Interviewer: The target is a bacterial protein containing DUF891, or possibly one domain of it: MKEYIAYKGNFLTVEWFFDEYGKSDALSFFENLSNSQKRKTLMLFKRIGDFGKIFDITKFRNEGDQIFAFKPQPDRFLSFFYTGKKIIVTNGFCKKNKKLPKNEKETALKRMKSYDSRVTKGDYYEE

The starting design is a 64-residue minibinder: MKKLANIPAVQAKVAELAAEANDPDDGYELLRIPATNEKGDTVIVLVMVPKKMRKKLEKWLAEQ

Folding the sequences together gives this model.
Amino acid sequence: MKEYIAYKGNFLTVEWFFDEYGKSDALSFFENLSNSQKRKTLMLFKRIGDFGKIFDITKFRNEGDQIFAFKPQPDRFLSFFYTGKKIIVTNGFCKKNKKLPKNEKETALKRMKSYDSRVTKGDYYEE
Amino acid sequence: MKKLANIPAVQAKVAELAAEANDPDDGYELLRIPATNEKGDTVIVLVMVPKKMRKKLEKWLAEQ
């Protein structure tokens, strides 16, 4: 059994990304947040899950290359949408500057490709 | 085998308890709740539950 449901909404299910070793950097970062920041984060996951979108770009923003950022300030979680009504959360970090760090976006892109490959092979949810 | 609540049922019960408690953010805790998905597989759902409502949630879960 994998731990991977952050929130199941009417439009989307929000899931944590797990690597081939069964680790989720995004979930680990989330678990180390204060309860206030955890609730802010889950509220955004609930909004995207229940409505399929968040209009406020200060809370949810398209970062290009199919990567989207949840912005429960000062923290951010990167994600990508996937078929089957899913959004997969790849990494979280604390950012006080306005720019998305290049290394965090590159990590999200790498994890998106890994997820797609592993799901296509039928390996991801069996791990 | 005992029956687990499905994901929407767990989330709905937590929302009900959160509304009843009307607590500030510091009155919540993170819990890992086993549930069933649409395929019947066991998964874990992460929920924030008011600390004072934990016993009510646990009782409800045991009744499933």

Where do they meet?

Designer: The site combines the target's N-terminal loop and strand, from K2 to K8, with a helical surface bearing L27, F30, E31, N35, K38, R39 and L42. The binder faces it with its first helix, two strands and nearby loops. All structures and binding outcomes here are computed, with no affinity measurement behind them.

Interviewer: Binder R32, on the first strand, forms a salt bridge with target E31. What does R32N do?

Designer: It scores far below the starting design, which stays. The calculation cannot place this candidate reliably on the target. Asparagine is shorter and neutral, so it probably cannot replace arginine's attraction to the acidic E31.

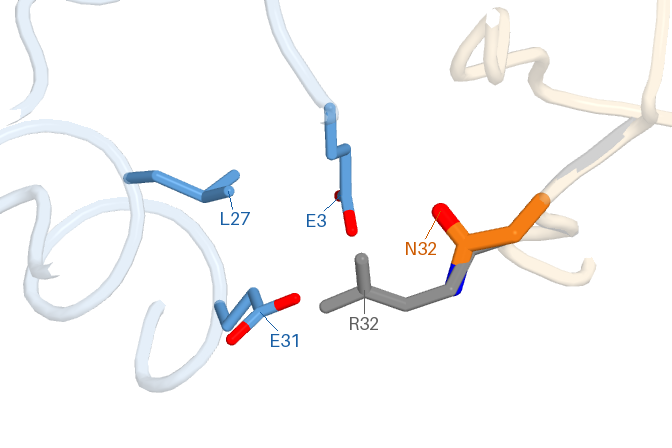
R32N laid onto the earlier design's pose, with the old side chain gray, the new one orange and target E3, L27 and E31 blue. Here and below, any dashes link polar atoms that lie close in one sampled model; the description keeps to bonds found in a majority of the models.

Interviewer: Binder D25, in a loop, lies against target S36 and R39, with a hydrogen bond to the serine and a salt bridge to the arginine. How does D25W fare?

Designer: The calculation strongly disfavors it and finds no dependable binding arrangement, so D25 stays. Tryptophan removes the negative charge and adds a bulky ring, and either could be responsible.

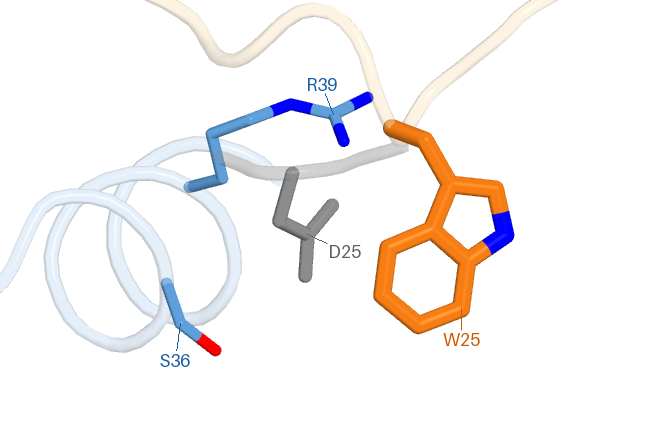
D25W laid onto the earlier design's pose, beside target S36 and R39.

Interviewer: On the second strand, binder L46 touches target W16 and shares a backbone hydrogen bond with target I5. What about L46R?

Designer: It outperforms the start in silico by a wide margin and becomes the best design so far. R46 forms salt bridges with target E3 and E31 and rests against L27. The leucine's contacts disappear, as do binder R32's bridge to E31 and binder V43's contact with I5. Arginine likely suits this spot because its charged tip can link acids from the target's loop and helix, while its long stem offers a surface to L27.

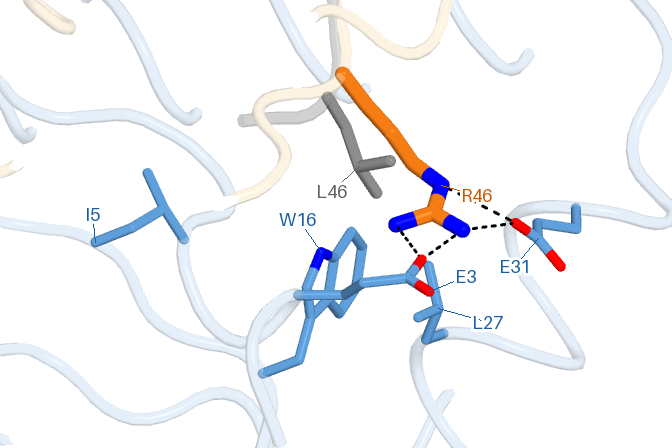
L46R with target E3, I5, W16, L27 and E31.

Interviewer: With R46 carried forward, binder loop residue E38 lies along target K8 and forms a salt bridge with it. What happens with E38L?

Designer: It is predicted to impair binding, so E38 stays. The leucine makes no lasting contact with the target, which suggests that opposite charge is what holds this position beside the lysine.

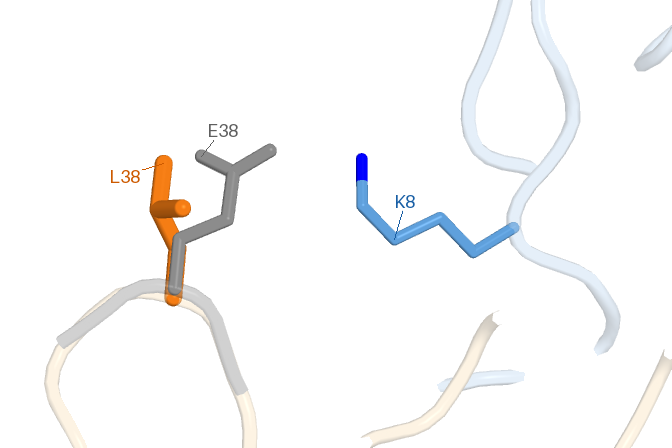
E38L with target K8.

Interviewer: Binder M48, on the second strand, nestles among target N35, K38, R39 and L42. How does M48N compare?

Designer: It scores far below the best design so far and is dropped. Its placement is uncertain. Methionine can lie along the hydrocarbon stems of lysine and arginine, and a short, polar asparagine probably cannot fill that space.

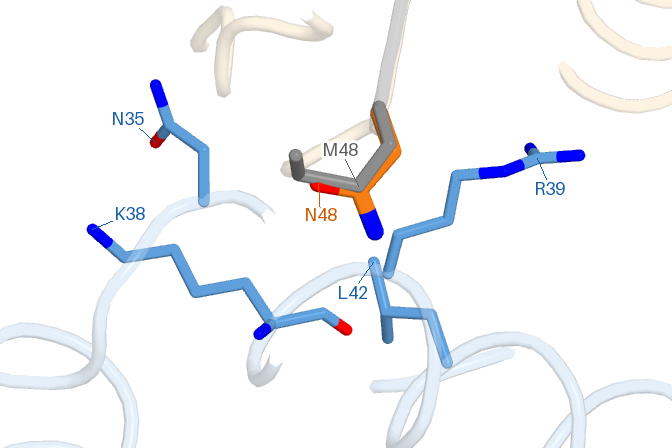
M48N laid onto the earlier design's pose, among target N35, K38, R39 and L42.

Interviewer: On the same strand, binder I44 now touches target E3. What does I44W change?

Designer: It scores about level with the best design so far, so I44 stays. The tryptophan touches target M1 and E3 and makes a backbone hydrogen bond with K2, while binder V43 gains contact with target K2 and Y4. The contacts don't explain why this broader interface brings no predicted gain.

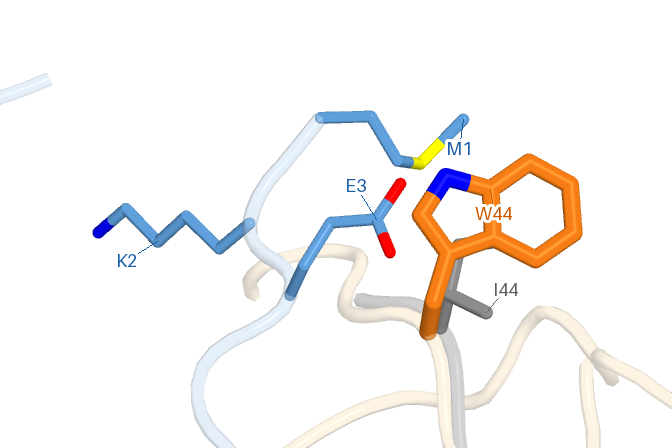
I44W with target M1, K2 and E3.

Interviewer: In the first helix, binder I7 leans on target K8. And I7V?

Designer: That replacement is favored by the calculation, and the best design so far now carries V7 and R46. Valine keeps the K8 contact and adds target I5. Elsewhere, binder N37 gains a hydrogen bond to target Y4, while binder Y28 loses one to target R39. The smaller side chain may let the binder settle differently against the target's N-terminal stretch.

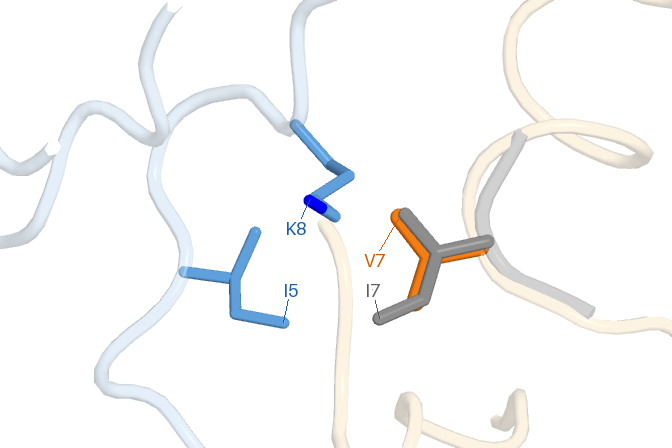
I7V with target I5 and K8.

Interviewer: In that design, binder E38 still pairs with target K8. How does E38Y do?

Designer: It underperforms badly in silico and is set aside. No trustworthy model of the complex emerges. An aromatic ring can sit against lysine, but here it apparently cannot stand in for a negative charge.

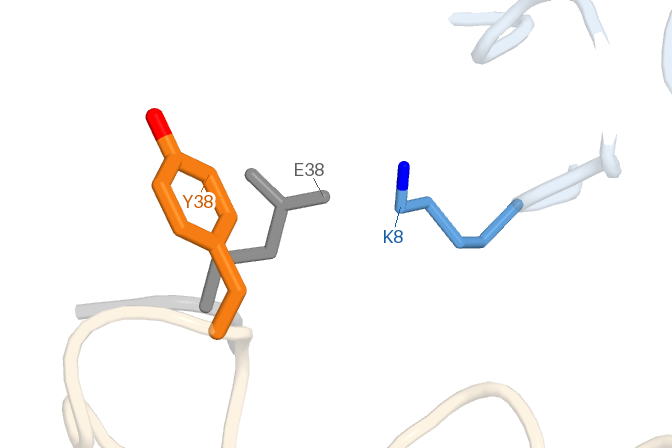
E38Y laid onto the earlier design's pose, beside target K8.

Interviewer: Binder Y28, on the first strand, rests against target R39, and its backbone hydrogen-bonds to target N35. What comes of Y28E?

Designer: It scores below the best design so far, so Y28 stays. Glutamate keeps the backbone bond and makes a salt bridge with R39, but the ring's contact is gone, and binder M48 no longer touches R39 either. A broad, flat surface against this arginine seems to be worth more here than an added charge pair.

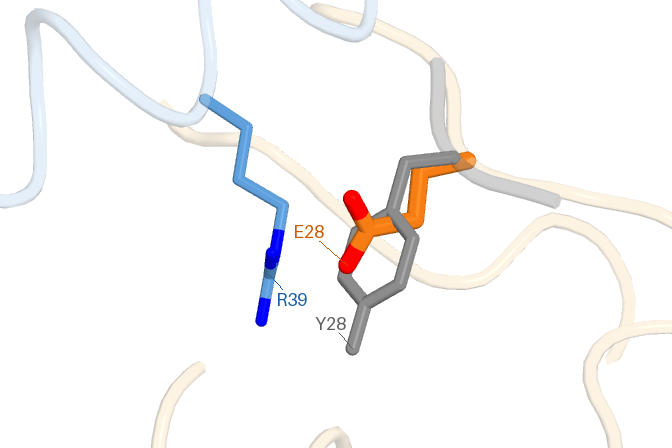
Y28E with target R39.

Interviewer: Further along that strand, binder L30 touches target F30 and K38. What about L30F?

Designer: It is predicted to impair binding severely, and L30 stays. The candidate has no reliable position on the target. Both side chains are hydrophobic, so shape is the likely problem: a rigid ring may not fit where leucine does.

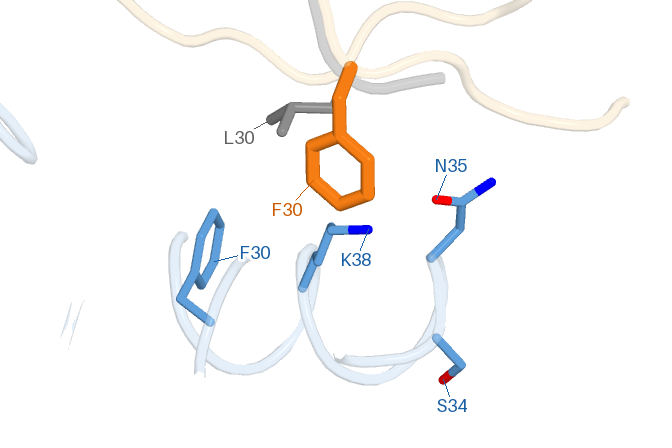
Binder L30F laid onto the earlier design's pose, with target F30, S34, N35 and K38.

Interviewer: What if binder E38, the salt-bridge partner of target K8, takes the replacement E38M?

Designer: The calculation heavily disfavors it, so it is not kept, and how it would dock is unclear. Methionine has comparable reach and flexibility but no charge, which again points to the carboxylate.

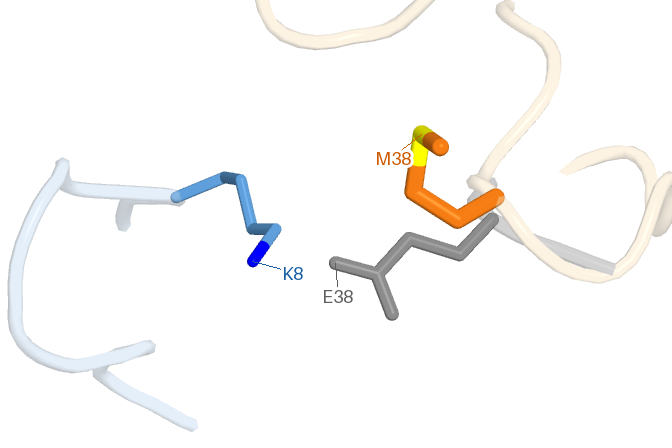
E38M laid onto the earlier design's pose, beside target K8.

Interviewer: And E38A, at that same contact with target K8?

Designer: It scores far below the best design so far and is dropped, with no convincing bound arrangement. Alanine is too small to crowd anything, so the missing charge is the simplest explanation for every replacement here. The contacts don't say why leucine costs less than the others.

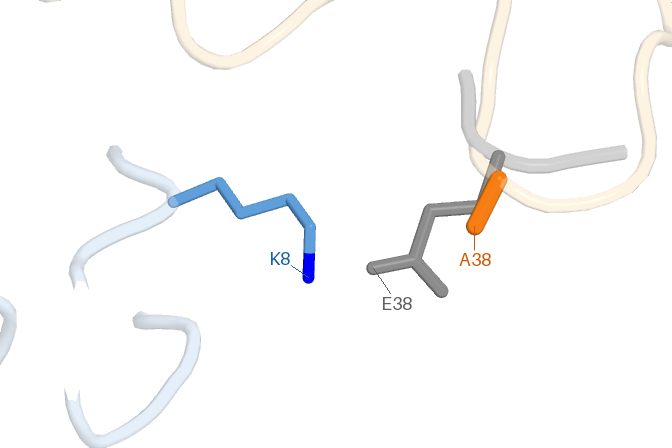
E38A with target K8.

Interviewer: Binder M48 now lies against target N35, K38 and R39. How does M48H fare?

Designer: It underperforms by a large margin in silico, so M48 stays. The modelled complex is too uncertain to give contacts. Histidine's stiff, polar ring probably follows those target side chains less well than a flexible, nonpolar chain.

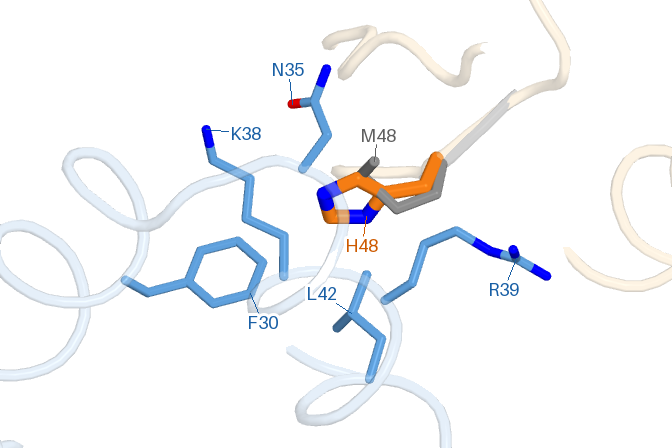
M48H laid onto the earlier design's pose, among target F30, N35, K38, R39 and L42.

Interviewer: In the best design so far, binder D25 only grazes target R39. What does D25L do?

Designer: It is strongly disfavored by the calculation and is not carried forward. No clear binding position emerges, and so faint a contact doesn't explain so large a loss. Aspartate may help shape the binder's loop, or be attracted to the positive surface nearby.

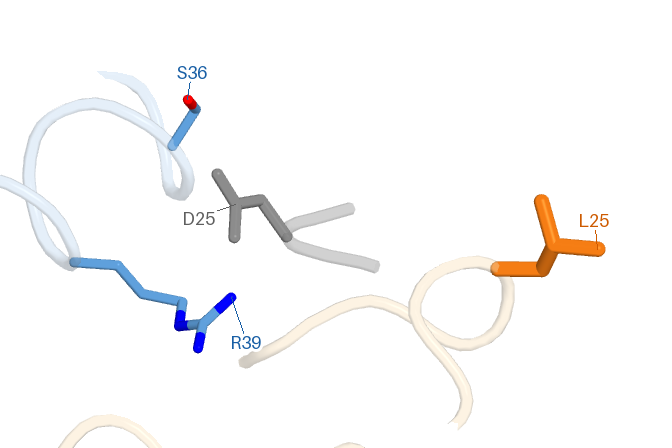
D25L laid onto the earlier design's pose, beside target S36 and R39.

Interviewer: How about D25A, at that same glancing contact with target R39?

Designer: It too scores far below the best design so far and cannot be placed with confidence, so D25 stays. With small, medium and large replacements all losing, bulk alone is an unlikely cause. Aspartate's charge or its effect on the loop would fit them all.

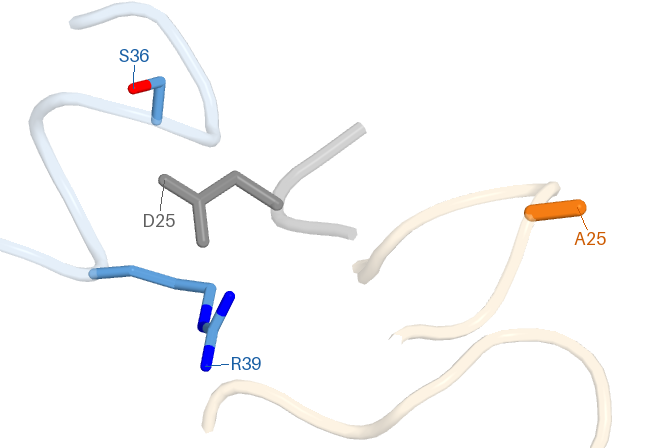
D25A laid onto the earlier design's pose, beside target S36 and R39.

Interviewer: Binder Q11, in the first helix, touches target Y7 and K8 and hydrogen-bonds to the backbone of K8. What follows from Q11I?

Designer: Binding is predicted to be greatly impaired, so Q11 stays. The candidate's bound geometry is unresolved. Isoleucine's side chain cannot make a hydrogen bond, so it probably gives up an anchor on the target's strand.

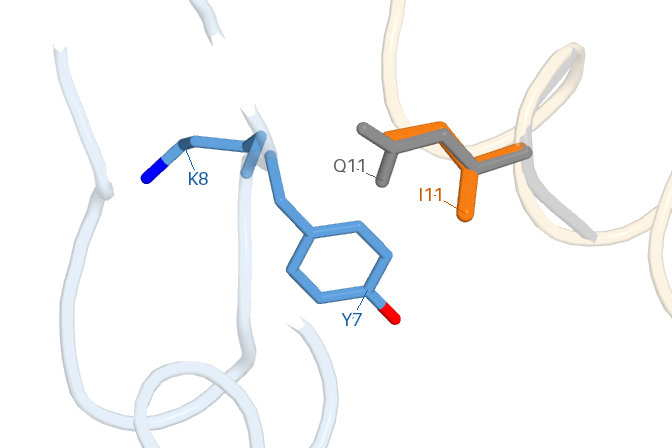
Q11I laid onto the earlier design's pose, with target Y7 and K8.

Interviewer: Back at binder M48, against target N35, K38 and R39, what does M48L give?

Designer: The calculation disfavors it sharply and offers no credible placement, so M48 stays. Leucine is nonpolar and similar in size, so hydrophobicity alone appears insufficient. Like asparagine and histidine, it lacks methionine's slender, unbranched reach.

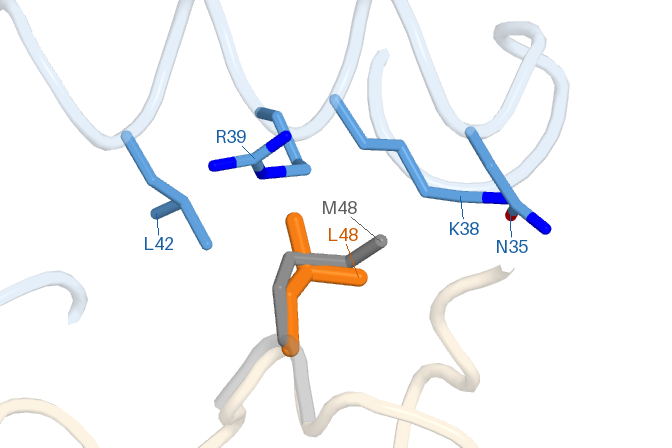
M48L laid onto the earlier design's pose, among target N35, K38, R39 and L42.

Interviewer: Binder Y28 has its side chain against target R39 and its backbone bonded to target N35. How does Y28I compare?

Designer: In silico it greatly underperforms the best design so far and is dropped. Its contacts cannot be read with any certainty. Neither glutamate nor isoleucine matches tyrosine, which suggests that its flat ring matters beside R39.

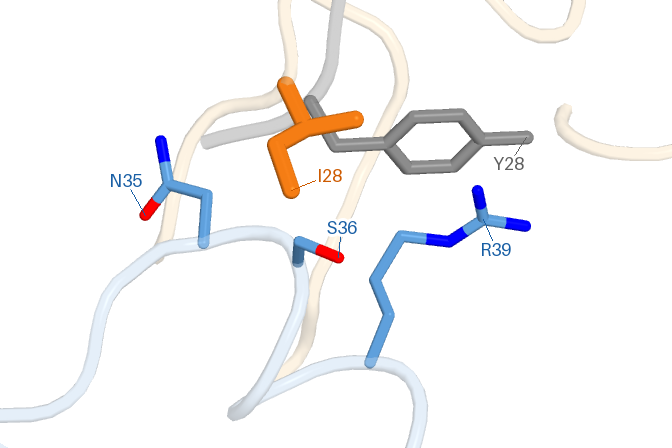
Y28I laid onto the earlier design's pose, with target N35, S36 and R39.

Interviewer: Which candidate ranks highest overall?

Designer: The one carrying L46R and I7V, which scores far above the start and has a confidently predicted interface. Its sequence is: MKKLANVPAVQAKVAELAAEANDPDDGYELLRIPATNEKGDTVIVRVMVPKKMRKKLEKWLAEQ

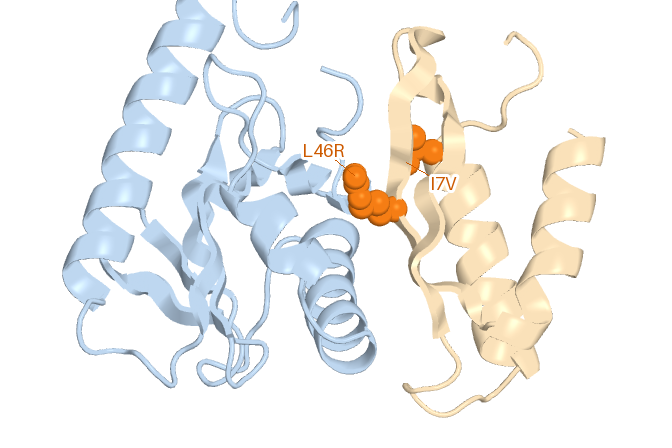
The whole final complex, with the target pale blue, the binder pale orange and the side chains from I7V and L46R as orange spheres.

Interviewer: What does this target want from a binder?

Designer: The predictions favor positive charge facing target E3 and E31. Binder R46 bridges both and touches L27, while binder R32 pairs with E3 in the final model.

Around target K8, they favor a small hydrophobic V7, a hydrogen-bonding Q11 and an acidic E38 on the binder, whose P8 also touches that lysine. Binder N37 hydrogen-bonds to target Y4, and the backbone of binder I44 pairs with that of target K2. Tryptophan at binder position 44 is tolerated without predicted benefit.

Along the target's helical surface, shape appears to matter most. The favored binder residues are an aromatic Y28 against target R39, an aliphatic L30 against target F30 and K38, and a flexible M48 across target N35, K38 and R39. They also favor keeping binder D25, despite its slight direct contact.

On the binder, the predictions argue against neutral replacements for D25 or E38, asparagine at 32, isoleucine at 11, losing the ring at 28, adding one at 30, and trading M48 for a branched or ring-shaped side chain.